# Fitting a helical minibinder to a Copia-like domain

This site poses a mixed chemical problem: helical leucines lie beside a loop with exposed backbone groups, and charged residues flank both. The target is the Retrotransposon Copia-like N-terminal domain-containing protein from Macleaya cordata, and the binder has 75 residues. All structures and binding effects here are model predictions, not experimental findings.

Target sequence: MDFQNCAVRVDPLTGSNHSTWKRQITLQLGLLDFDFVLTEARPVVPTAESTDVEKATFKKWEKINKLCMMVIRGSIHETISGGIPETTTAKELFELINKQFMGTVHSRQYNLLPH

Starting binder: SMTLEEQLAEAQEDLAFIERVKKMAKKAYTEALENNADEESIGFIETLIRKSKEWSGIVRASIADLKRQIKEAAQ

Computed backbone of the complex, before any changes:
Amino acid sequence: MDFQNCAVRVDPLTGSNHSTWKRQITLQLGLLDFDFVLTEARPVVPTAESTDVEKATFKKWEKINKLCMMVIRGSIHETISGGIPETTTAKELFELINKQFMGTVHSRQYNLLPH
Amino acid sequence: SMTLEEQLAEAQEDLAFIERVKKMAKKAYTEALENNADEESIGFIETLIRKSKEWSGIVRASIADLKRQIKEAAQ
Repeated sequence: MDFQNCAVRVDPLTGSNHSTWKRQITLQLGLLDFDFVLTEARPVVPTAESTDVEKATFKKWEKINKLCMMVIRGSIHETISGGIPETTTAKELFELINKQFMGTVHSRQYNLLPH
Repeated sequence: SMTLEEQLAEAQEDLAFIERVKKMAKKAYTEALENNADEESIGFIETLIRKSKEWSGIVRASIADLKRQIKEAAQ
């Protein structure tokens, strides 16, 4: 599925708009139900002895992690994208970006997480 | 520490963003039905519409509360 038809453009991340970018990207990922990969650890890689539930949980995480990284990377302005290291998880990617652009003032938080 | 006015401005920006997502999702839903999109695509768009409505409501309530607090502080 091509997310271009279902996603609105966030203001691309630059050196001067990290707070706005973080709010918009966080809202978008939350609305898409992708945000759990930013807060939860990568599940243990399944083995032949893993349950069907454990295998399905990992497969879902793997798909959403890939999509979340695509959304995050697609929101980075080209002038700074080369300075952001490759990662294997969206959580690591998000943390690296936020650390690199330190000085973020707290944003208003809502209890928007699904049950 | 943010002032009430700054909190209101951020909430209004958040609402504007959520409303853009909702509008786009409703348009995508109509187009998906017209094009006989598969169940997975339609279900994803339905979820996006539902969450956009829910989150819009939450942020609107927060905006109303902030406006009330600002009015009370001005008295």

Each design mutates the current lead, initially the starting binder. Target residues are labelled as such, and all others belong to the binder.

## The N-terminus and the two contact helices

The first design changes S to K at position 1, and the predicted verdict is neutral for binding. Neither side chain holds a contact with the target from this loop, and S1 stays.

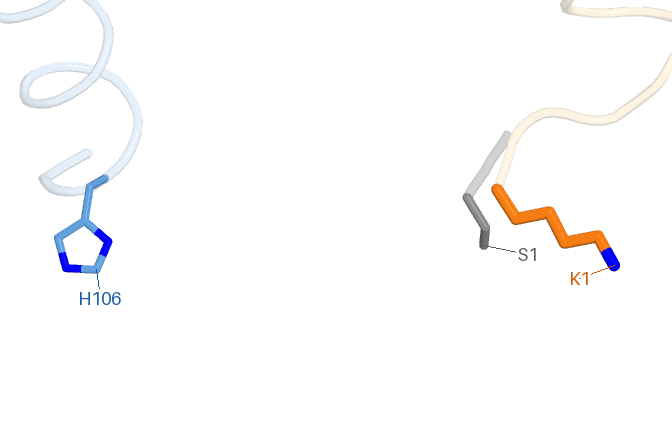
S to K at position 1 is shown with target H106, with the old side chain gray, the new one orange and target residues blue. These views use one predicted model apiece and draw its polar contacts as dashes; the description keeps to bonds found in a majority of the models.

With D to E at position 14 and F to E at position 44, the interface is predicted to bind far worse. In the current lead, D14 on helix 1 forms a salt bridge with target R23 and a hydrogen bond with target Y110, while F44 on helix 2 rests against target M1 and F3. The variant has no reliable placement, so neither mutation can be singled out.

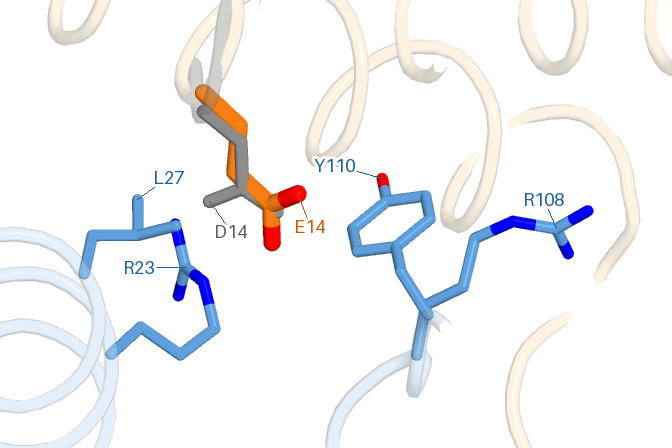
D to E at position 14 is overlaid on the earlier pose, with target R23, L27, R108 and Y110.

Against the current lead, F to L at position 17 with E to K at position 40 keeps predicted affinity near baseline. F17 lies against target V10, Q24, L27 and Q28, whereas L17 meets target C6, A7 and V8 in a shifted pose. K40 loses the salt bridge to target K63. New contacts may offset the losses, but neither mutation is kept.

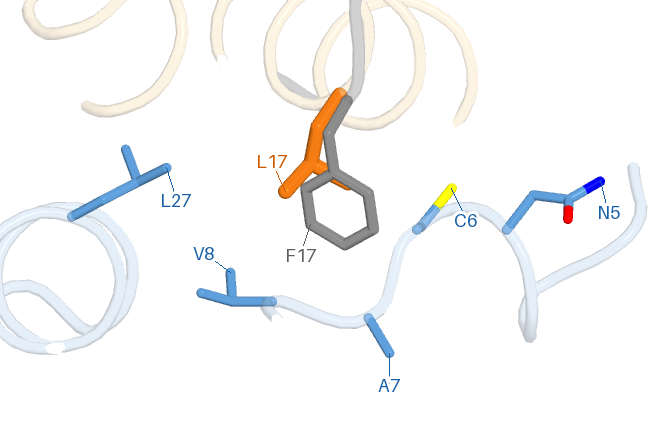
F to L at position 17, with the old binder overlaid on the new pose, is shown with target C6, A7, V8 and L27.

Changing S to M at position 1 and F to Y at position 17 is computed to be neutral. Position 1 remains free of steady contacts. The pose shifts and Y17 hydrogen-bonds to target Q28 and the target C6 backbone, but V21 and L48 lose target L31, suggesting an even trade.

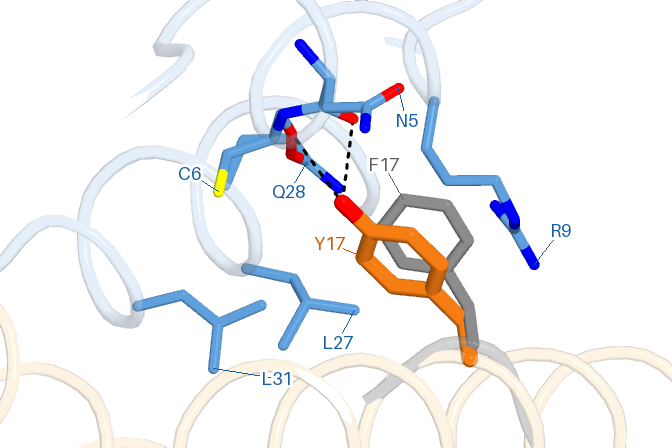
F to Y at position 17, with the old binder overlaid on the new pose, is shown with target C6, R9, Q28 and L31.

## Helix 2 and the loop before it

With E to Y at position 40, the modelled interface binds worse. The salt bridge to target K63 gives way to ring contact with target M1, apparently a poor substitute for paired charges.

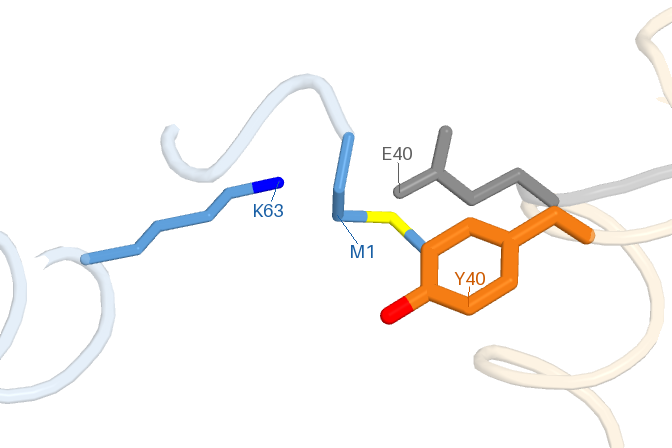
E to Y at position 40 is shown with target M1 and K63.

Relative to the current lead, L to Q at position 48 raises predicted affinity. L48 touches target C6, L31 and L32. Glutamine keeps the target L32 contact and hydrogen-bonds to the target C6 backbone, so its amide plausibly suits this boundary between nonpolar surface and exposed main chain. Elsewhere, F44 gains target L67, while some contacts with target Y110 and L112 disappear. This design becomes the current lead.

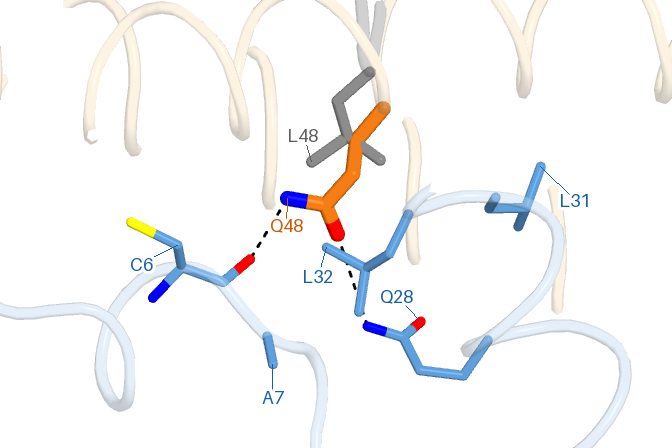
L to Q at position 48 is shown with target C6, A7, L31 and L32.

For A to G at position 37, the predicted verdict is neutral. This loop alanine only grazes target M1, so removing its methyl group seems to cost little. A37 stays.

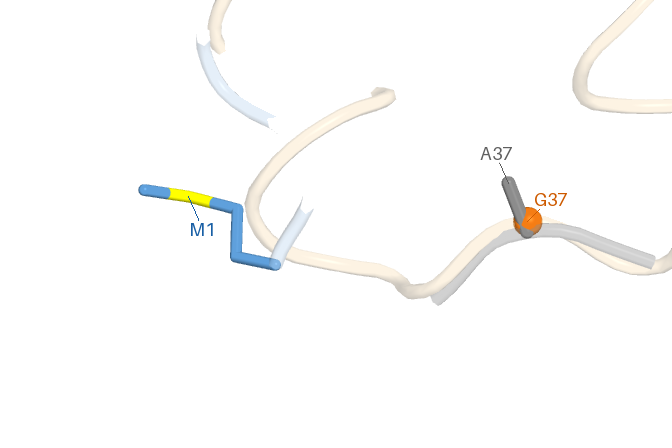
A to G at position 37 is shown with target M1.

## The surface around target V8, R23 and L31

With V to S at position 21 and M to L at position 24, the interface is expected to bind about the same. V21 sits against target V8 and L31, which serine only brushes. M24 spans target C6, A7 and V8, of which leucine keeps the last. Gains elsewhere, including F17 against target L31, may compensate. The current lead stands.

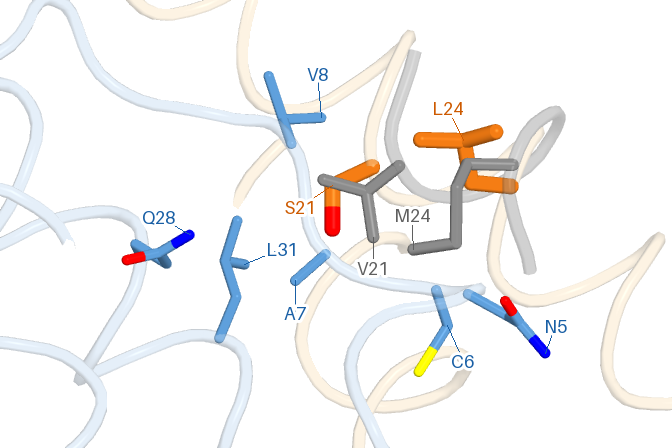
V to S at position 21 and M to L at position 24 are shown with target C6, A7, V8 and L31.

Against the same baseline, M to I at position 24 sharply lowers predicted affinity. Isoleucine retains target C6 and V8 but loses target A7. Leucine also loses that contact, so the contacts alone do not explain the drop. Branching close to the backbone may fit poorly here.

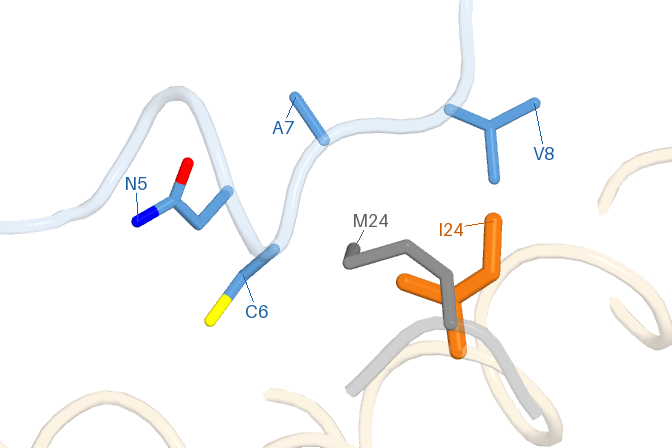
M to I at position 24 is shown with target N5, C6, A7 and V8.

Changing W to N at position 55 is computed to be strongly destabilizing for binding. Tryptophan covers target L27, G30 and L31, while asparagine reaches only the last, and the pose shifts. A small polar group probably cannot cover the flat patch that glycine leaves on the target helix.

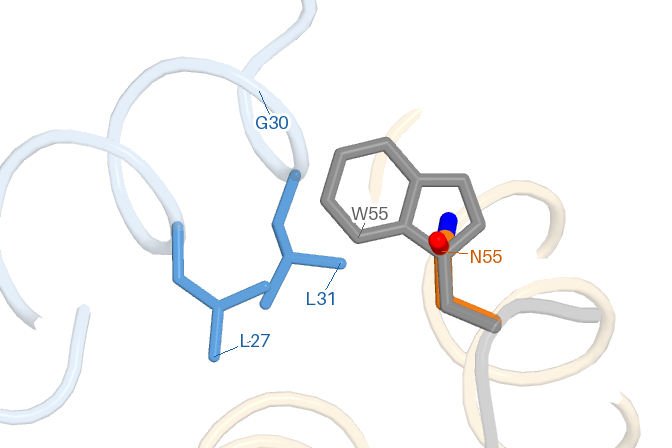
W to N at position 55 is shown with target L27, G30 and L31.

With D to Y at position 14 and R to H at position 20, predicted binding is far worse. D14 pairs with target R23, whereas R20 only skims target V8, R9 and Q24. Losing the salt bridge is a plausible cause, but the mutations come together and the variant yields no trustworthy pose.

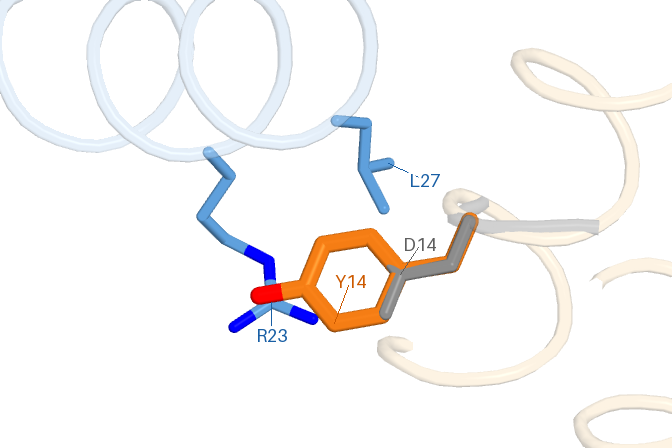
D to Y at position 14 is overlaid on the earlier pose, with target R23 and L27.

Made alone on the current lead, F to Y at position 17 lowers predicted affinity. In a different pose, the ring leaves target V10, Q24, L27 and Q28, and tyrosine hydrogen-bonds to the backbone of target C6, A7 and V8. This mutation is tolerated in the earlier pair with L48 present, so Y17 may now compete with Q48 for the target loop.

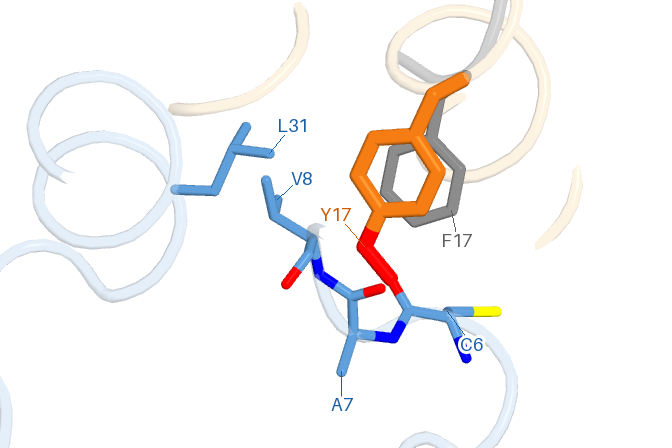
F to Y at position 17, with the old binder overlaid on the new pose, is shown with target C6, A7, V8 and L31.

For V to N at position 21, the predicted verdict is destabilizing for binding. Asparagine keeps target V8 and L31 and adds a hydrogen bond to the target V8 backbone. However, F17 loses target Q24 and F44 loses target L67. The new bond may not repay these losses and the cost of stripping water from an amide.

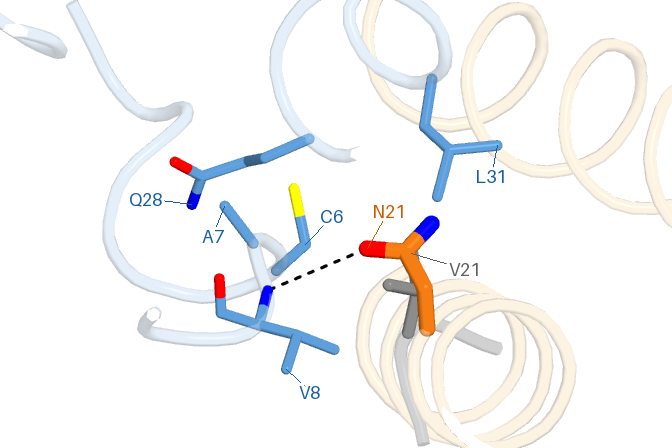
V to N at position 21 is shown with target V8, Q28 and L31.

## The aromatic contacts and charged flanks

With K to R at position 22 and W to Y at position 55, the modelled interface binds better. Neither residue at 22 holds a target contact, and Y55 covers target L27, G30 and L31 as tryptophan does. I18 gains target L27, R20 gains target V8, and Q48 trades the backbone of target C6 for that of target N5 and A7. The smaller ring may let the helices settle more snugly, though neither mutation is isolated. Both carry forward into the current lead.

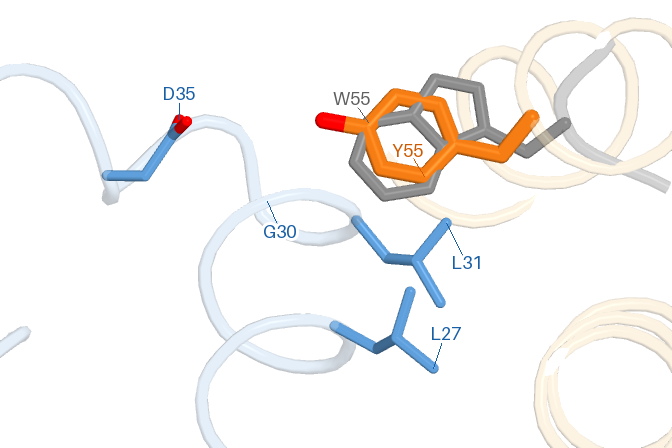
W to Y at position 55 is shown with target L27, G30, L31 and D35.

From this new baseline, E to R at position 10 greatly lowers predicted affinity. E10 lies against target R23 and shares a backbone hydrogen bond with it. Arginine stays close but brings a like charge, so repulsion is the likely cause.

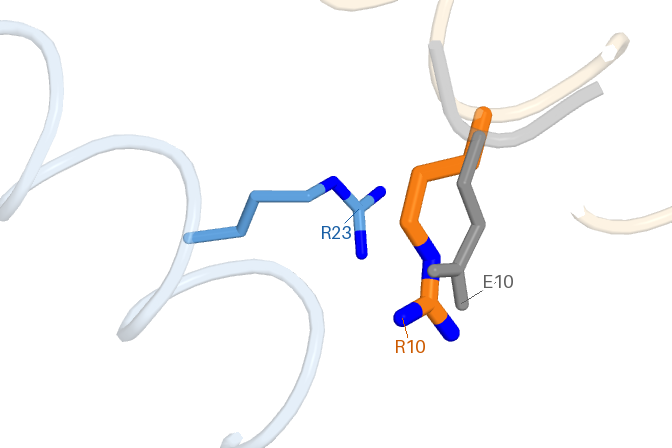
E to R at position 10 is shown with target R23.

Changing V to I at position 21 and Q to F at position 48 is computed to be strongly destabilizing for binding. I21 keeps target V8 and L31. F48 meets target C6, L31 and L32 in a shifted pose, but its ring cannot make glutamine's hydrogen bonds to the target backbone. That loss, or added bulk at either position, could be responsible.

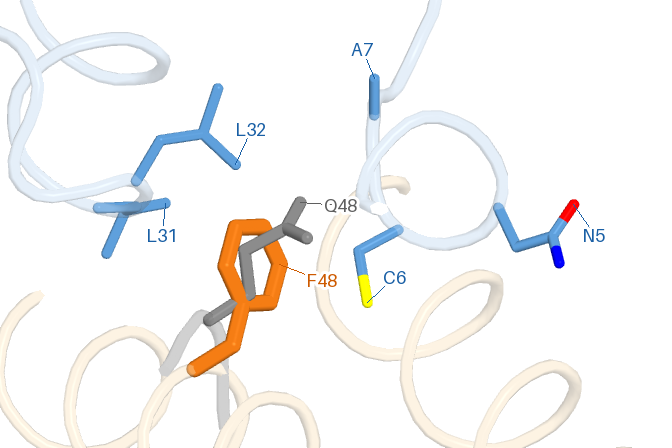
Q to F at position 48 is shown with target N5, C6, A7, L31 and L32.

With F to L at position 17 and E to D at position 40, the interface is predicted to bind far worse. The pose shifts, and the broad footprint of F17 shrinks to target V8 alone. D40 keeps the charge but loses the salt bridge to target K63, perhaps for lack of reach. The earlier L17 and K40 pair is neutral, so the cost probably depends on the surrounding sequence and pose.

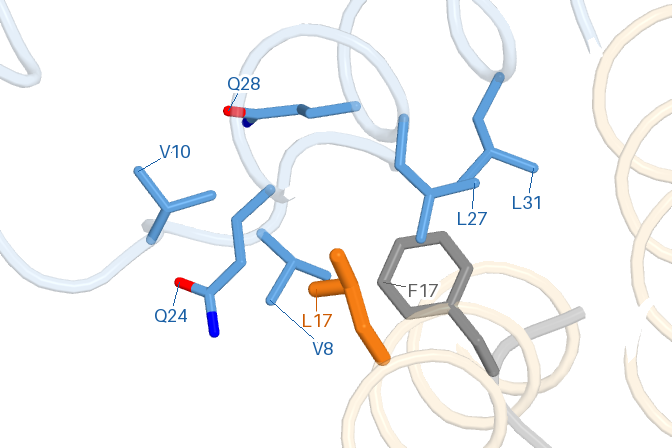
F to L at position 17 is shown with target V8, V10, Q24, L27, Q28 and L31.

## The whole interface

The best design carries L to Q at position 48, K to R at position 22 and W to Y at position 55. It is predicted to bind far better than the starting binder, with a confidently modelled interface.

Final binder: SMTLEEQLAEAQEDLAFIERVRKMAKKAYTEALENNADEESIGFIETQIRKSKEYSGIVRASIADLKRQIKEAAQ

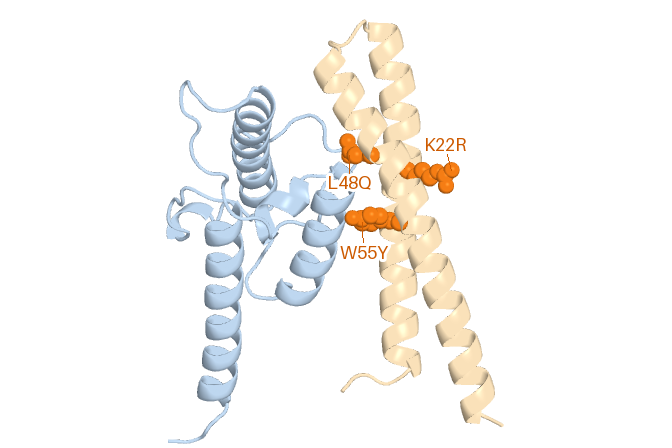
The final complex is shown with the target pale blue, the binder pale orange and the mutated side chains as orange spheres.

The predictions favor a nonpolar centre, with phenylalanine at 17 bridging the target's loop and helix, and an aromatic ring at 55 over target L27, G30 and L31. V21 and M24 cover target V8, while F44 lies against target F3, F34 and L67. At 48, they favor glutamine, which can hydrogen-bond to the target loop while touching target L32. The flanks are acidic, with E10, E13 and D14 around target R23 and E40 reaching target K63.

The predictions disfavor a positive charge at 10, isoleucine at 24 and a small polar residue at 55. Both designs that alter D14 also fare badly, although each carries a second mutation. Extra hydrogen bonds from 17 or 21 bring no predicted gain, so a new polar contact must be weighed against the packing it displaces.